The target is an oxidoreductase-family protein from Bacillota with an NAD-binding Rossmann fold, or possibly one domain of it: MERKIRWGLLGSGSIVDRWICGAKQLNDVEIVAVSSRTIESAQKMAQKHDIPLALEYEALLKRTDIDVVYIPVPHPAHKKMAIMAMEHGKSVLVEKPACVNEGELIEVLECAQNNNVFFMYKIFSDDEQDKVIIK

The starting binder is a nanobody: QVQLQESGGGLVQPGGSLRLSCAASGRTSGIIFMSWFRQAPGKEREFVAVAVRVGGGTFYADSVQGRFTVSRDDAKNTVYLQMNSLKPEDTAVYYCAILRLEDSGKFKDYWGQGTQVTVSA

Computed backbone of the complex, before any changes:
């Protein structure tokens, strides 16, 4: 029997709405939980899309039934979110990167390696060209 | 557990176009993204493009942005790379790669054997 990819969502908004709609068309994907800056926003998103759990960030990351977290926000704050997720053994997909320098990227990649998870991430800034980093 | 079959490479003149295909077969559930890499003689393998299966995102290396387009056919478990405005610098062996969630709960990468693209006058 094929194992489903179990997702946690670390954000809410229209980009997450589109992501969820695409994910529901796939038969090997399960959305376990959603989190947002406020529990109210997470609850609204969960009810809208029939997602079982609306949780605060740390509670979502402590779950043992989530394989990958999706971070839709392309802001510098997502480095902290990504590192926290990977330290809880979660692989991370960032929709658009917001780590803006090489030092932050090295820190994230070391975290992924130390926790044996993948990290999909694109770096952009005036000083750095866009890159996609997988692993 | 997963086999990748690339096709569509060949010889083309500068400014020309090619379309690469990569079909995944075997245990294809759990694939999270399908991607293209390339390796020119004497150079390290480099990222070209990726299609993220969930959510449909696509990302490209700077060197190919605007010229290459990655797309997917989910029913066929196939990823495509449309390469337009080809340059001699695009000459390389192009590899398909996927990342799949294994029964163990860990992700594993799978690679095709590569298809040669040659751009020369």
């Amino acid at each position: 029997m094929e194992r489903k990819i179990r997702w946690g969502l670390l954000g809410s908004g229209s980009i997450v709405d589109r992501w969820i709609c695409g994910a529901k068309q796939l038969n090997d994907v399960e959305i376990v939980a959603v989190s947002s800056r406020t529990i109210e926003s997470a609850q609204k998103m969960a009810q809208k899309h029939d997602i079982p759990l609306a949780l605060e960030y740390e509670a979502l990351l402590k779950r043992t039934d989530i394989d990958v977290v999706y971070i839709p926000v392309p802001h510098p704050a997502h480095k902290k979110m990504a590192i926290m997720a990977m330290e809880h053994g979660k692989s991370v997909l960032v929709e658009k990167p917001a780590c803006v320098n090489e030092g932050e990227l090295i820190e994230v990649l070391e975290c992924a390696q130390n926790n044996n998870v993948f990290f999909m991430y694109k770096i952009f800034s005036d000083d750095e060209q866009d890159k996609v980093i997988i692993k | 557990q997963v086999q990748l079959q690339e096709s569509g490479g060949g010889l083309v003149q500068p400014g020309g176009s090619l379309r690469l295909s990569c079909a995944a077969s075997g245990r294809t559930s759990g694939i999270i993204f399908m991607s293209w890499f390339r390796q020119a003689p004497g150079k390290e393998r480099e990222f070209v493009a990726v299609a993220v299966r969930v959510g449909g995102g696509t990302f490209y290396a700077d060197s190919v942005q605007g010229r290459f387009t990655v797309s997917r056919d989910d029913a066929k478990n196939t990823v495509y790379l449309q390469m337009n405005s080809l340059k001699p610098e695009d000459t390389a062996v192009y590899y398909c790669a996927i990342l799949r969630l294994e029964d163990s709960g860990k992700f594993k990468d799978y690679w095709g054997q590569g298809t040669q693209v040659t751009v020369s006058a």

The site on the target combines hydrophobic strand residues (I5, W7, V68, F118, M120), helix residues W19 and A23, and loops bearing charges such as R3, D28 and D67. All three of the nanobody's binding loops, CDR1 to CDR3, reach it. Numbering runs sequentially along each chain, with no antibody scheme. Every structure here is predicted, and every verdict on binding is computed from those structures, not measured.

We begin with R100K+D103W, both in CDR3, where the binder's R100 forms a salt bridge with target E2 and its D103 grazes target R3. Is binding preserved? Yes, the prediction is essentially unchanged. K100 keeps the salt bridge, as its positive charge allows, and W103 rests against target R3 and makes a backbone hydrogen bond to it. Meanwhile the binder's I32 trades target W7 and V68 for I5. The added contacts bring no net gain, and the starting design remains the running best.

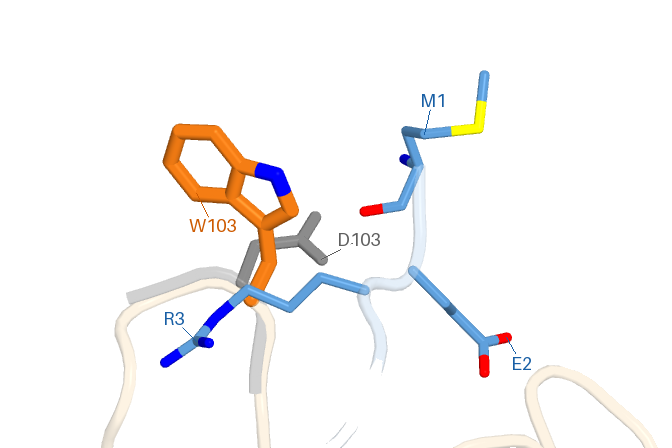
D103W near target M1, E2 and R3, with the old side chain in gray, the new one in orange and the target's residues in blue. Each close-up shows one of several predicted models, with close polar atoms joined by dashes; the description keeps to bonds found in a majority of the models.

Now take R27Y+L99H+D103Y. The binder's R27 pairs with target E2, its L99 lies on target F118, and its D103 brushes target R3. Does this make the binder stick better? No, predicted binding is far worse, and the model cannot place the binder with confidence. Losing a charge pair and putting polar histidine against a phenyl ring are both plausible costs.

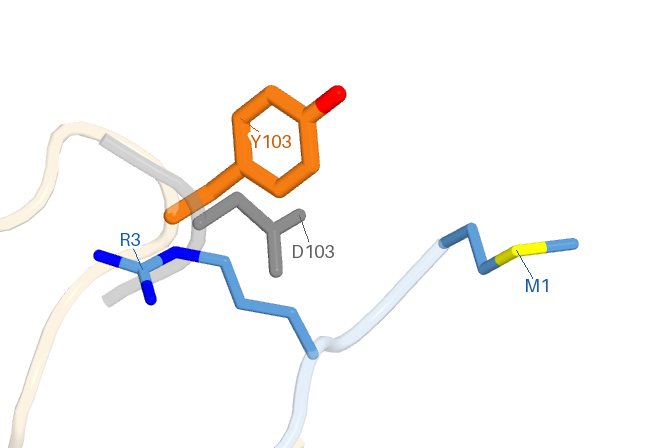
D103Y with target M1 and R3.

In G30Y+D103E+G105V, the binder changes at G30, which makes a backbone hydrogen bond to target D28, and at D103 and G105, both just reaching target R3. Does the target get a stronger partner? No, a much weaker one is predicted, with no reliable pose. Glycine permits backbone shapes that other residues resist, so either replacement could disturb a loop.

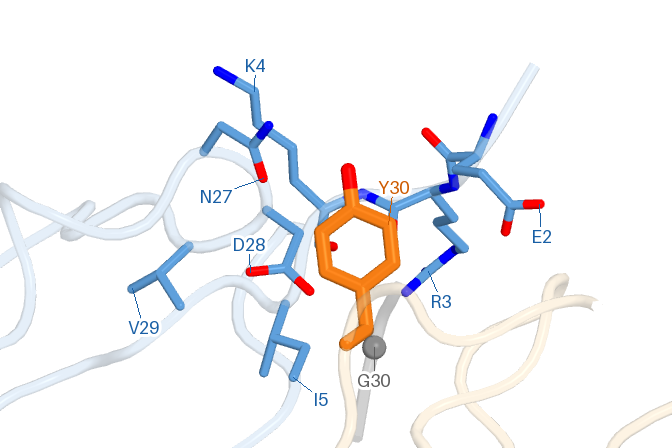
G30Y, laid onto the earlier design's pose, with target R3, K4, I5 and D28 among the residues drawn.

Consider R53F+F107H. In CDR2, the binder's R53 lies along target L26 and forms a salt bridge with D28; in CDR3, its F107 covers target V68, S91 and F118. Does the variant retain, exceed or fall short of the running best's binding? It falls far short in the prediction, and its position is uncertain. Phenylalanine cannot pair with aspartate, and histidine may suit that largely nonpolar patch poorly.

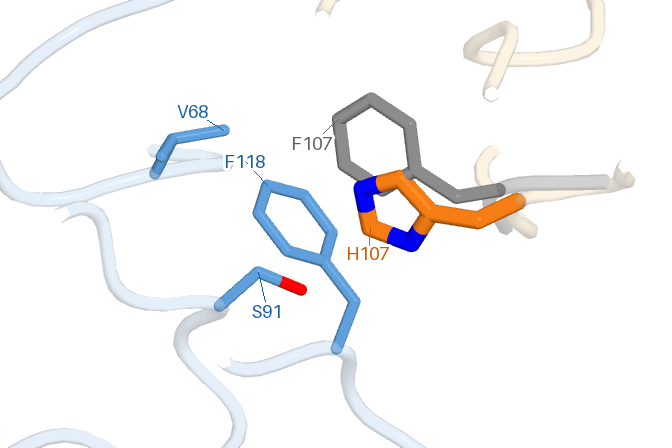
R53F's companion swap F107H, laid onto the earlier design's pose, with target V68, S91 and F118.

Next is I32F+F59P. The binder's I32 sits against target W7, V68 and F118, while its F59 spans target E95, M120, K122 and V132. Do these swaps reduce affinity? Yes, predicted affinity drops, and no dependable pose emerges. Phenylalanine may crowd position 32, while proline at 59 removes a broad ring and restricts the backbone.

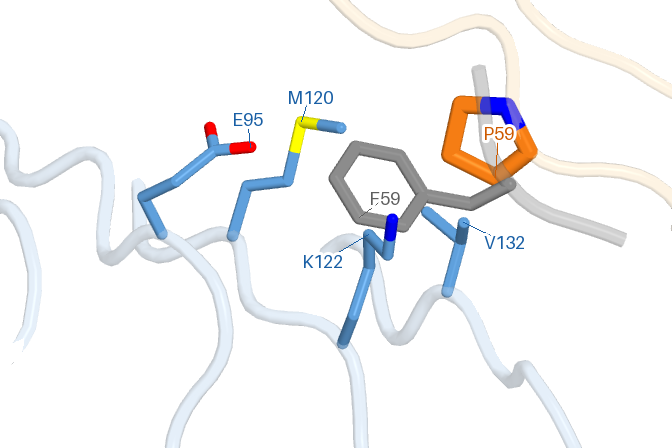
F59P with target E95, M120, K122 and V132.

T28F+L99F replaces the binder's T28, which has no steady contact, and its L99, which rests on target F118. Is binding preserved here? No, it is predicted to be reduced. F28 only skims target D28, F99 meets target I134 in place of F118, and the binder's I32 exchanges target V68 for I5. The larger rings seem to rearrange the packing without improving it.

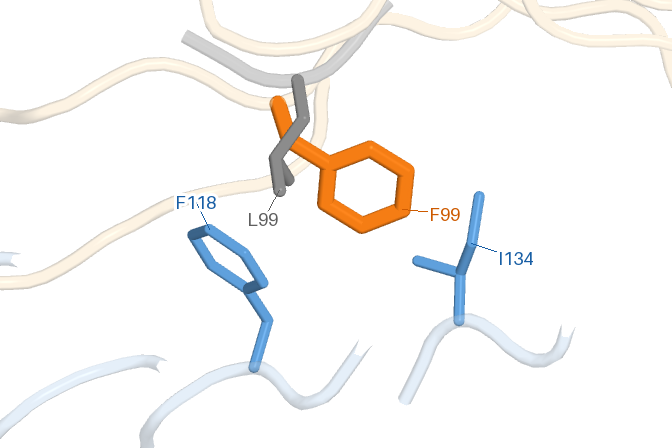
L99F with target F118 and I134.

With G30S+L101E, we alter the binder's G30, hydrogen-bonded through the backbone to target D28, and its L101, nestled against target R3, I5 and D67. Will the binder hold on better? No, computed binding is much worse, and the placement is unreliable. Glutamate would bring negative charge beside the target's acidic D67 and nonpolar I5, a likely penalty, though serine may contribute.

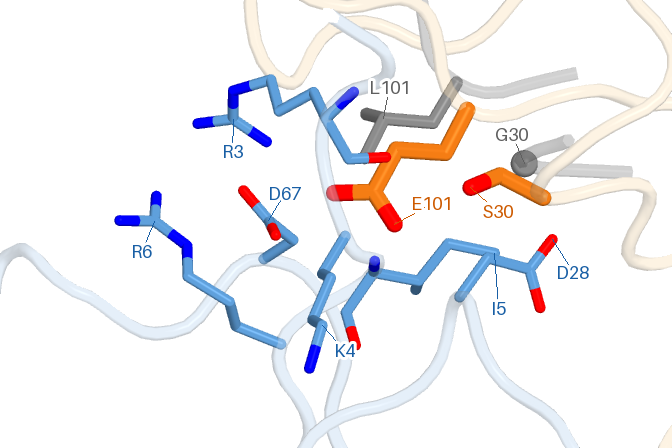
L101E and G30S, laid onto the earlier design's pose, with target R3, I5, D28 and D67 among the residues drawn.

R53Y+L101N+D103E changes three binder residues: R53, on target L26 and D28; L101, on target R3, I5 and D67; and D103, at the fringe of target R3. Is this a stronger partner? No, it is modelled as far weaker, without a trustworthy pose. Asparagine is uncharged, so repulsion cannot be the explanation this time. Lost hydrophobic packing at 101 and the missing salt bridge at 53 are reasonable suspects.

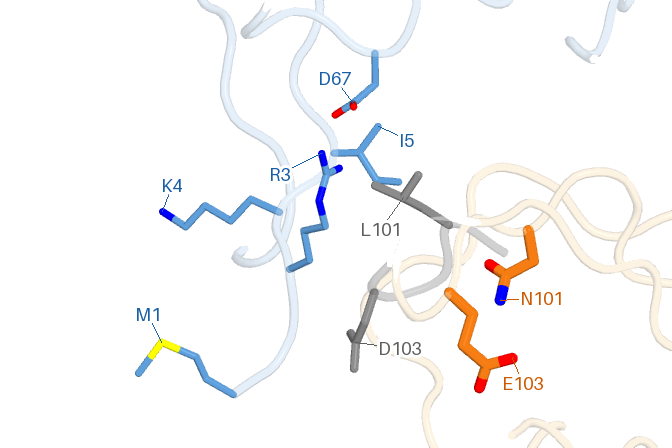
L101N and D103E, laid onto the earlier design's pose, with target R3, I5 and D67 among the residues drawn.

Now try I32L+F107I. The binder's I32 touches target W7, V68 and F118, and its F107 touches target V68, S91 and F118. Does the variant match, beat or trail the running best? It trails in predicted binding, and the model settles on no clear pose. Both swaps keep a hydrophobic side chain, which suggests that shape matters around target F118 too.

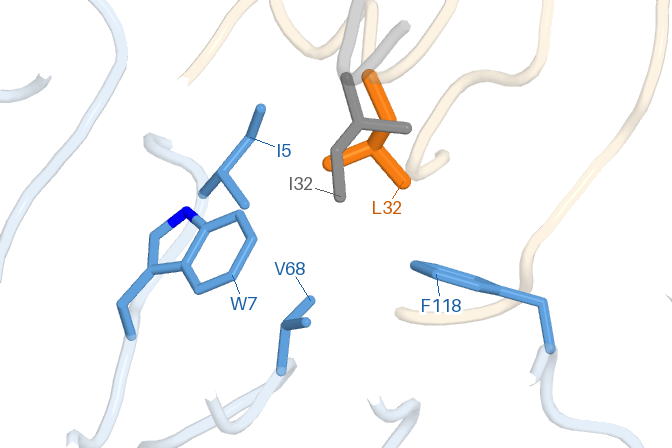
I32L with target I5, W7, V68 and F118.

F33N+R100Y replaces the binder's F33, which contacts target F118, M120 and I134, and its R100, which pairs with target E2. Does affinity suffer? Yes, predicted affinity falls steeply, leaving the pose in doubt. An amide facing hydrophobic residues may be costly, since it sheds water without finding hydrogen-bond partners. The lost charge pair could also matter.

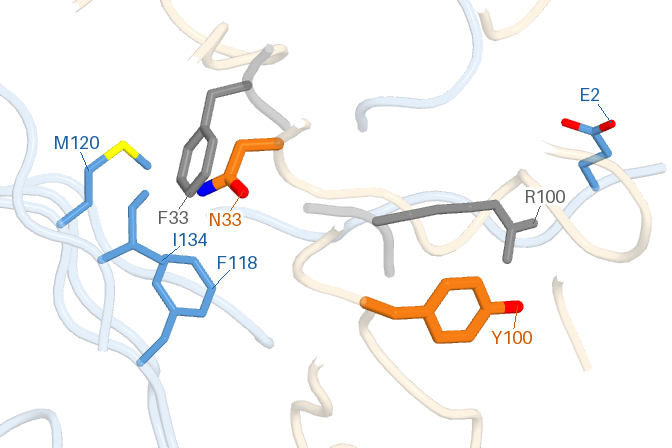
F33N and R100Y with target E2, F118, M120 and I134.

The starting design is still the running best as we try G30L+I31T+F59W. The binder's G30 has its backbone bond to target D28, its I31 grazes target I5 and D28, and its F59 covers target E95, M120, K122 and V132. Is binding preserved? Preserved and improved, by prediction, so this becomes the running best.

L30 keeps the backbone bond and adds packing against target R3, K4, I5 and D28, while T31 only brushes I5. W59 trades target V132 for K96, and the binder's S29 lets go of target E2. Leucine and tryptophan probably bury more surface, including the nonpolar stems of charged side chains. Evidently position 30 need not be glycine.

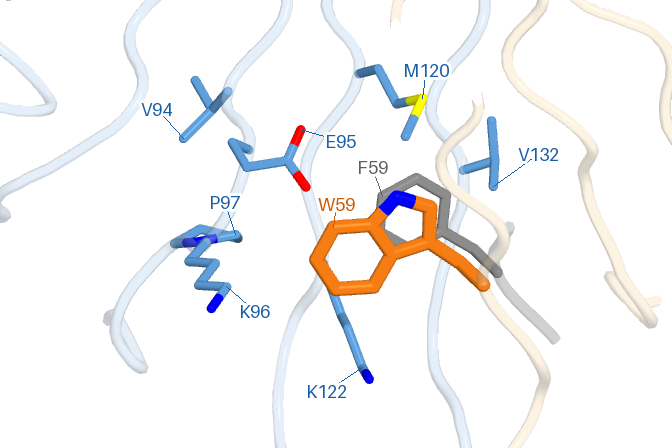
F59W with target E95, K96, M120, K122 and V132 among the residues drawn.

L30G+W59F reverses two of those swaps, removing the binder's L30 from target R3, K4, I5 and D28, and its W59 from target E95, K96, M120 and K122. Does that make the binder stick better? No, predicted binding worsens. G30 keeps just the backbone bond, and F59 holds only target M120 and K122. The binder's R27, S29 and R100 all re-engage target E2 without making up the difference. Since T31 stays, the earlier gain appears to depend on L30, W59 or both, and we keep them.

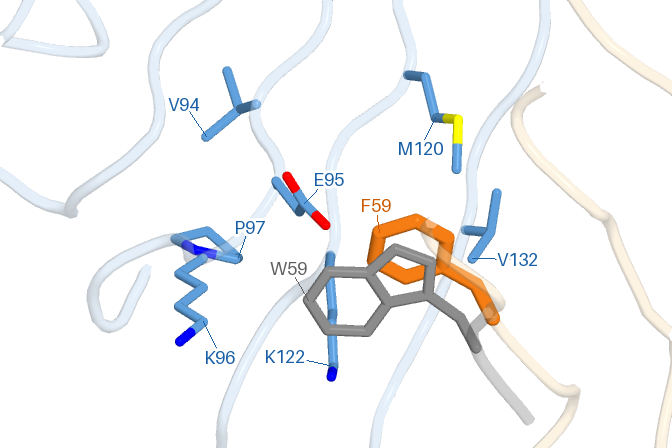
W59F with target E95, K96, M120, K122 and V132 among the residues drawn.

Back in CDR3 comes F107P+D109T. The binder's F107 now rests on target S91 and F118, and its D109 has no regular contact. Does the target gain a stronger partner? Yes, a stronger one is predicted, and it becomes the running best.

P107 meets target V117 and F118, and T109 grazes target I134. The binder's D103 gains a backbone hydrogen bond to target R3, and its K106 bonds to the backbone of target N115, although its I32 loses target W7 and its L101 loses target R3. Proline may hold the loop in a useful shape, as histidine and isoleucine would not, but its share cannot be separated from threonine's.

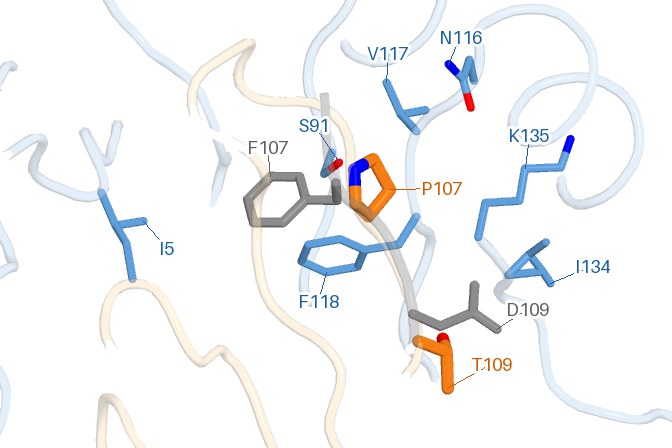
F107P and D109T with target V117, F118 and I134 among the residues drawn.

Turn to CDR2 with V50I+G55E. The binder's V50 contacts target M120, and its G55 lightly touches target W19. Is the running best's binding retained, exceeded or missed? It is missed by a wide margin in the prediction, with no credible pose. Glutamate may strain the loop or sit poorly beside the tryptophan, and isoleucine may be a tight fit.

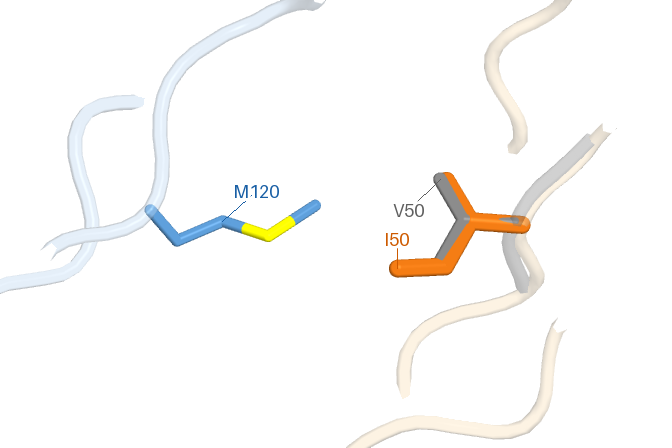
V50I, laid onto the earlier design's pose, with target M120.

R53N+G105V changes the binder's R53, still against target L26 and paired with D28, and its G105, which skims target R3 and D67. Does affinity decrease? Yes, the computed decrease is large, and the binder has no convincing placement. Each replacement of R53 has removed its charge and accompanied a heavy loss, which suggests the salt bridge matters. But none came alone, and G105V also appeared in an earlier large decline.

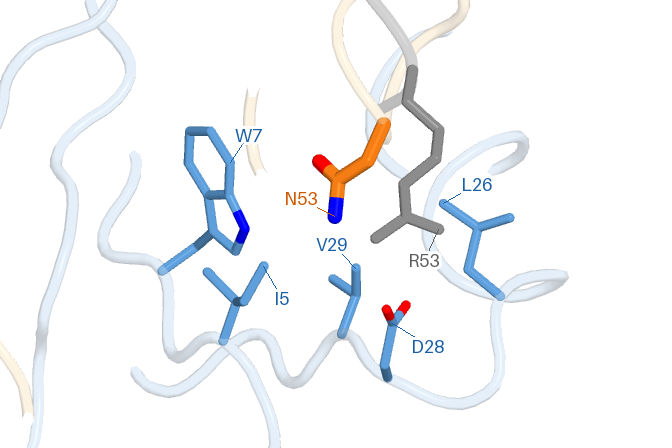
R53N with target I5, W7, L26, D28 and V29.

In T31S+V54A+K108V, the binder's T31 is barely in reach of target I5 and D28, its V54 sits among target W7, W19, A23, L26 and V29, and its K108 makes no lasting contact. Is binding preserved? No, it is predicted to be greatly reduced, and the pose is unresolved. Alanine probably leaves that hydrophobic pocket underfilled, though the other swaps cannot be cleared.

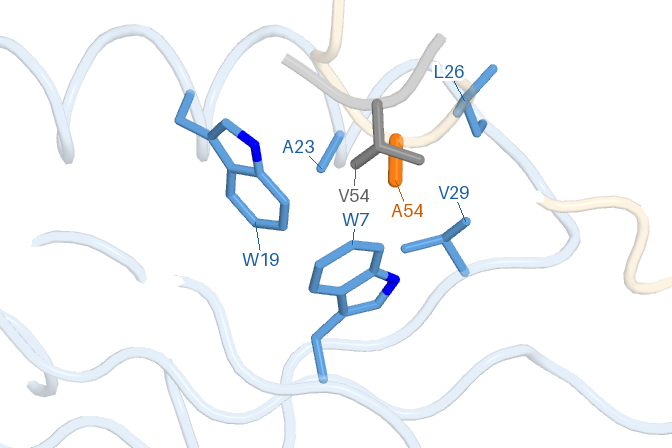
V54A with target W7, W19, A23, L26 and V29.

F33A+V52L changes the binder's F33 and V52, both now resting on target M120. Does the binder grip better? Yes, predicted binding improves, giving a new running best.

A33 still touches target M120, and L52 reaches both M120 and L93. The binder's V50 loses target M120, and its K106 loses the bond to target N115. Shrinking one side chain may make room for the other to grow, though neither swap is tested alone. Alanine also stays nonpolar, unlike the asparagine tried at 33.

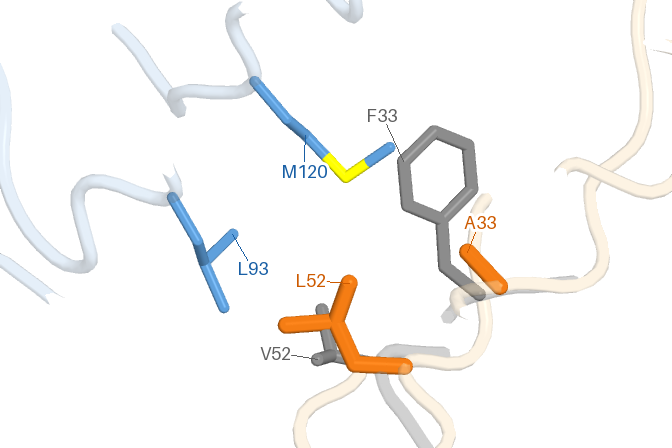
V52L and F33A with target L93 and M120.

That design is the best overall. It carries G30L+I31T+F33A+V52L+F59W+F107P+D109T, has a confidently modelled interface, and is predicted to bind far better than the start: QVQLQESGGGLVQPGGSLRLSCAASGRTSLTIAMSWFRQAPGKEREFVAVALRVGGGTWYADSVQGRFTVSRDDAKNTVYLQMNSLKPEDTAVYYCAILRLEDSGKPKTYWGQGTQVTVSA

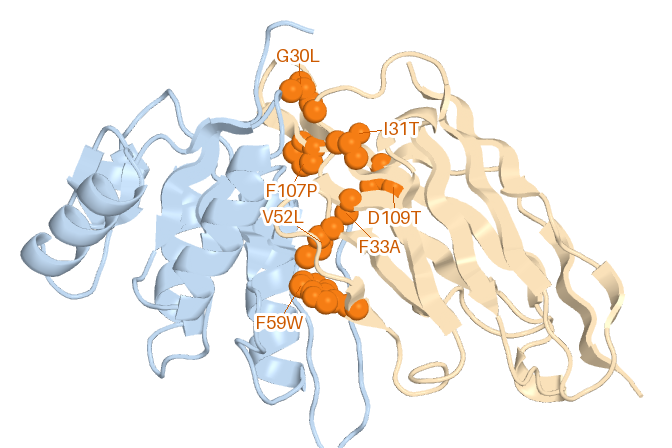
The final complex, with the target in pale blue, the binder in pale orange and the side chains that differ from the start as orange spheres.

So what does this target want? The predictions favor well-fitted nonpolar packing. On the binder, that means leucine at 30 against target R3, K4 and I5, valine at 54 in the pocket by target W7 and W19, and tryptophan at 59 across target E95, M120 and K122. Around target M120, they favor small A33 paired with longer L52, and around target F118, the binder's I32, L99, L101 and P107. Among charge pairs, they favor keeping binder R53 with target D28, whereas those with target E2 appear dispensable.

They disfavor polar side chains at binder positions 33, 99 and 101, a smaller residue at 54, reshaping I32, and replacing G55 or G105. Because every round combines swaps, these preferences are inferences from combinations, and whether any of these designs really binds remains unknown.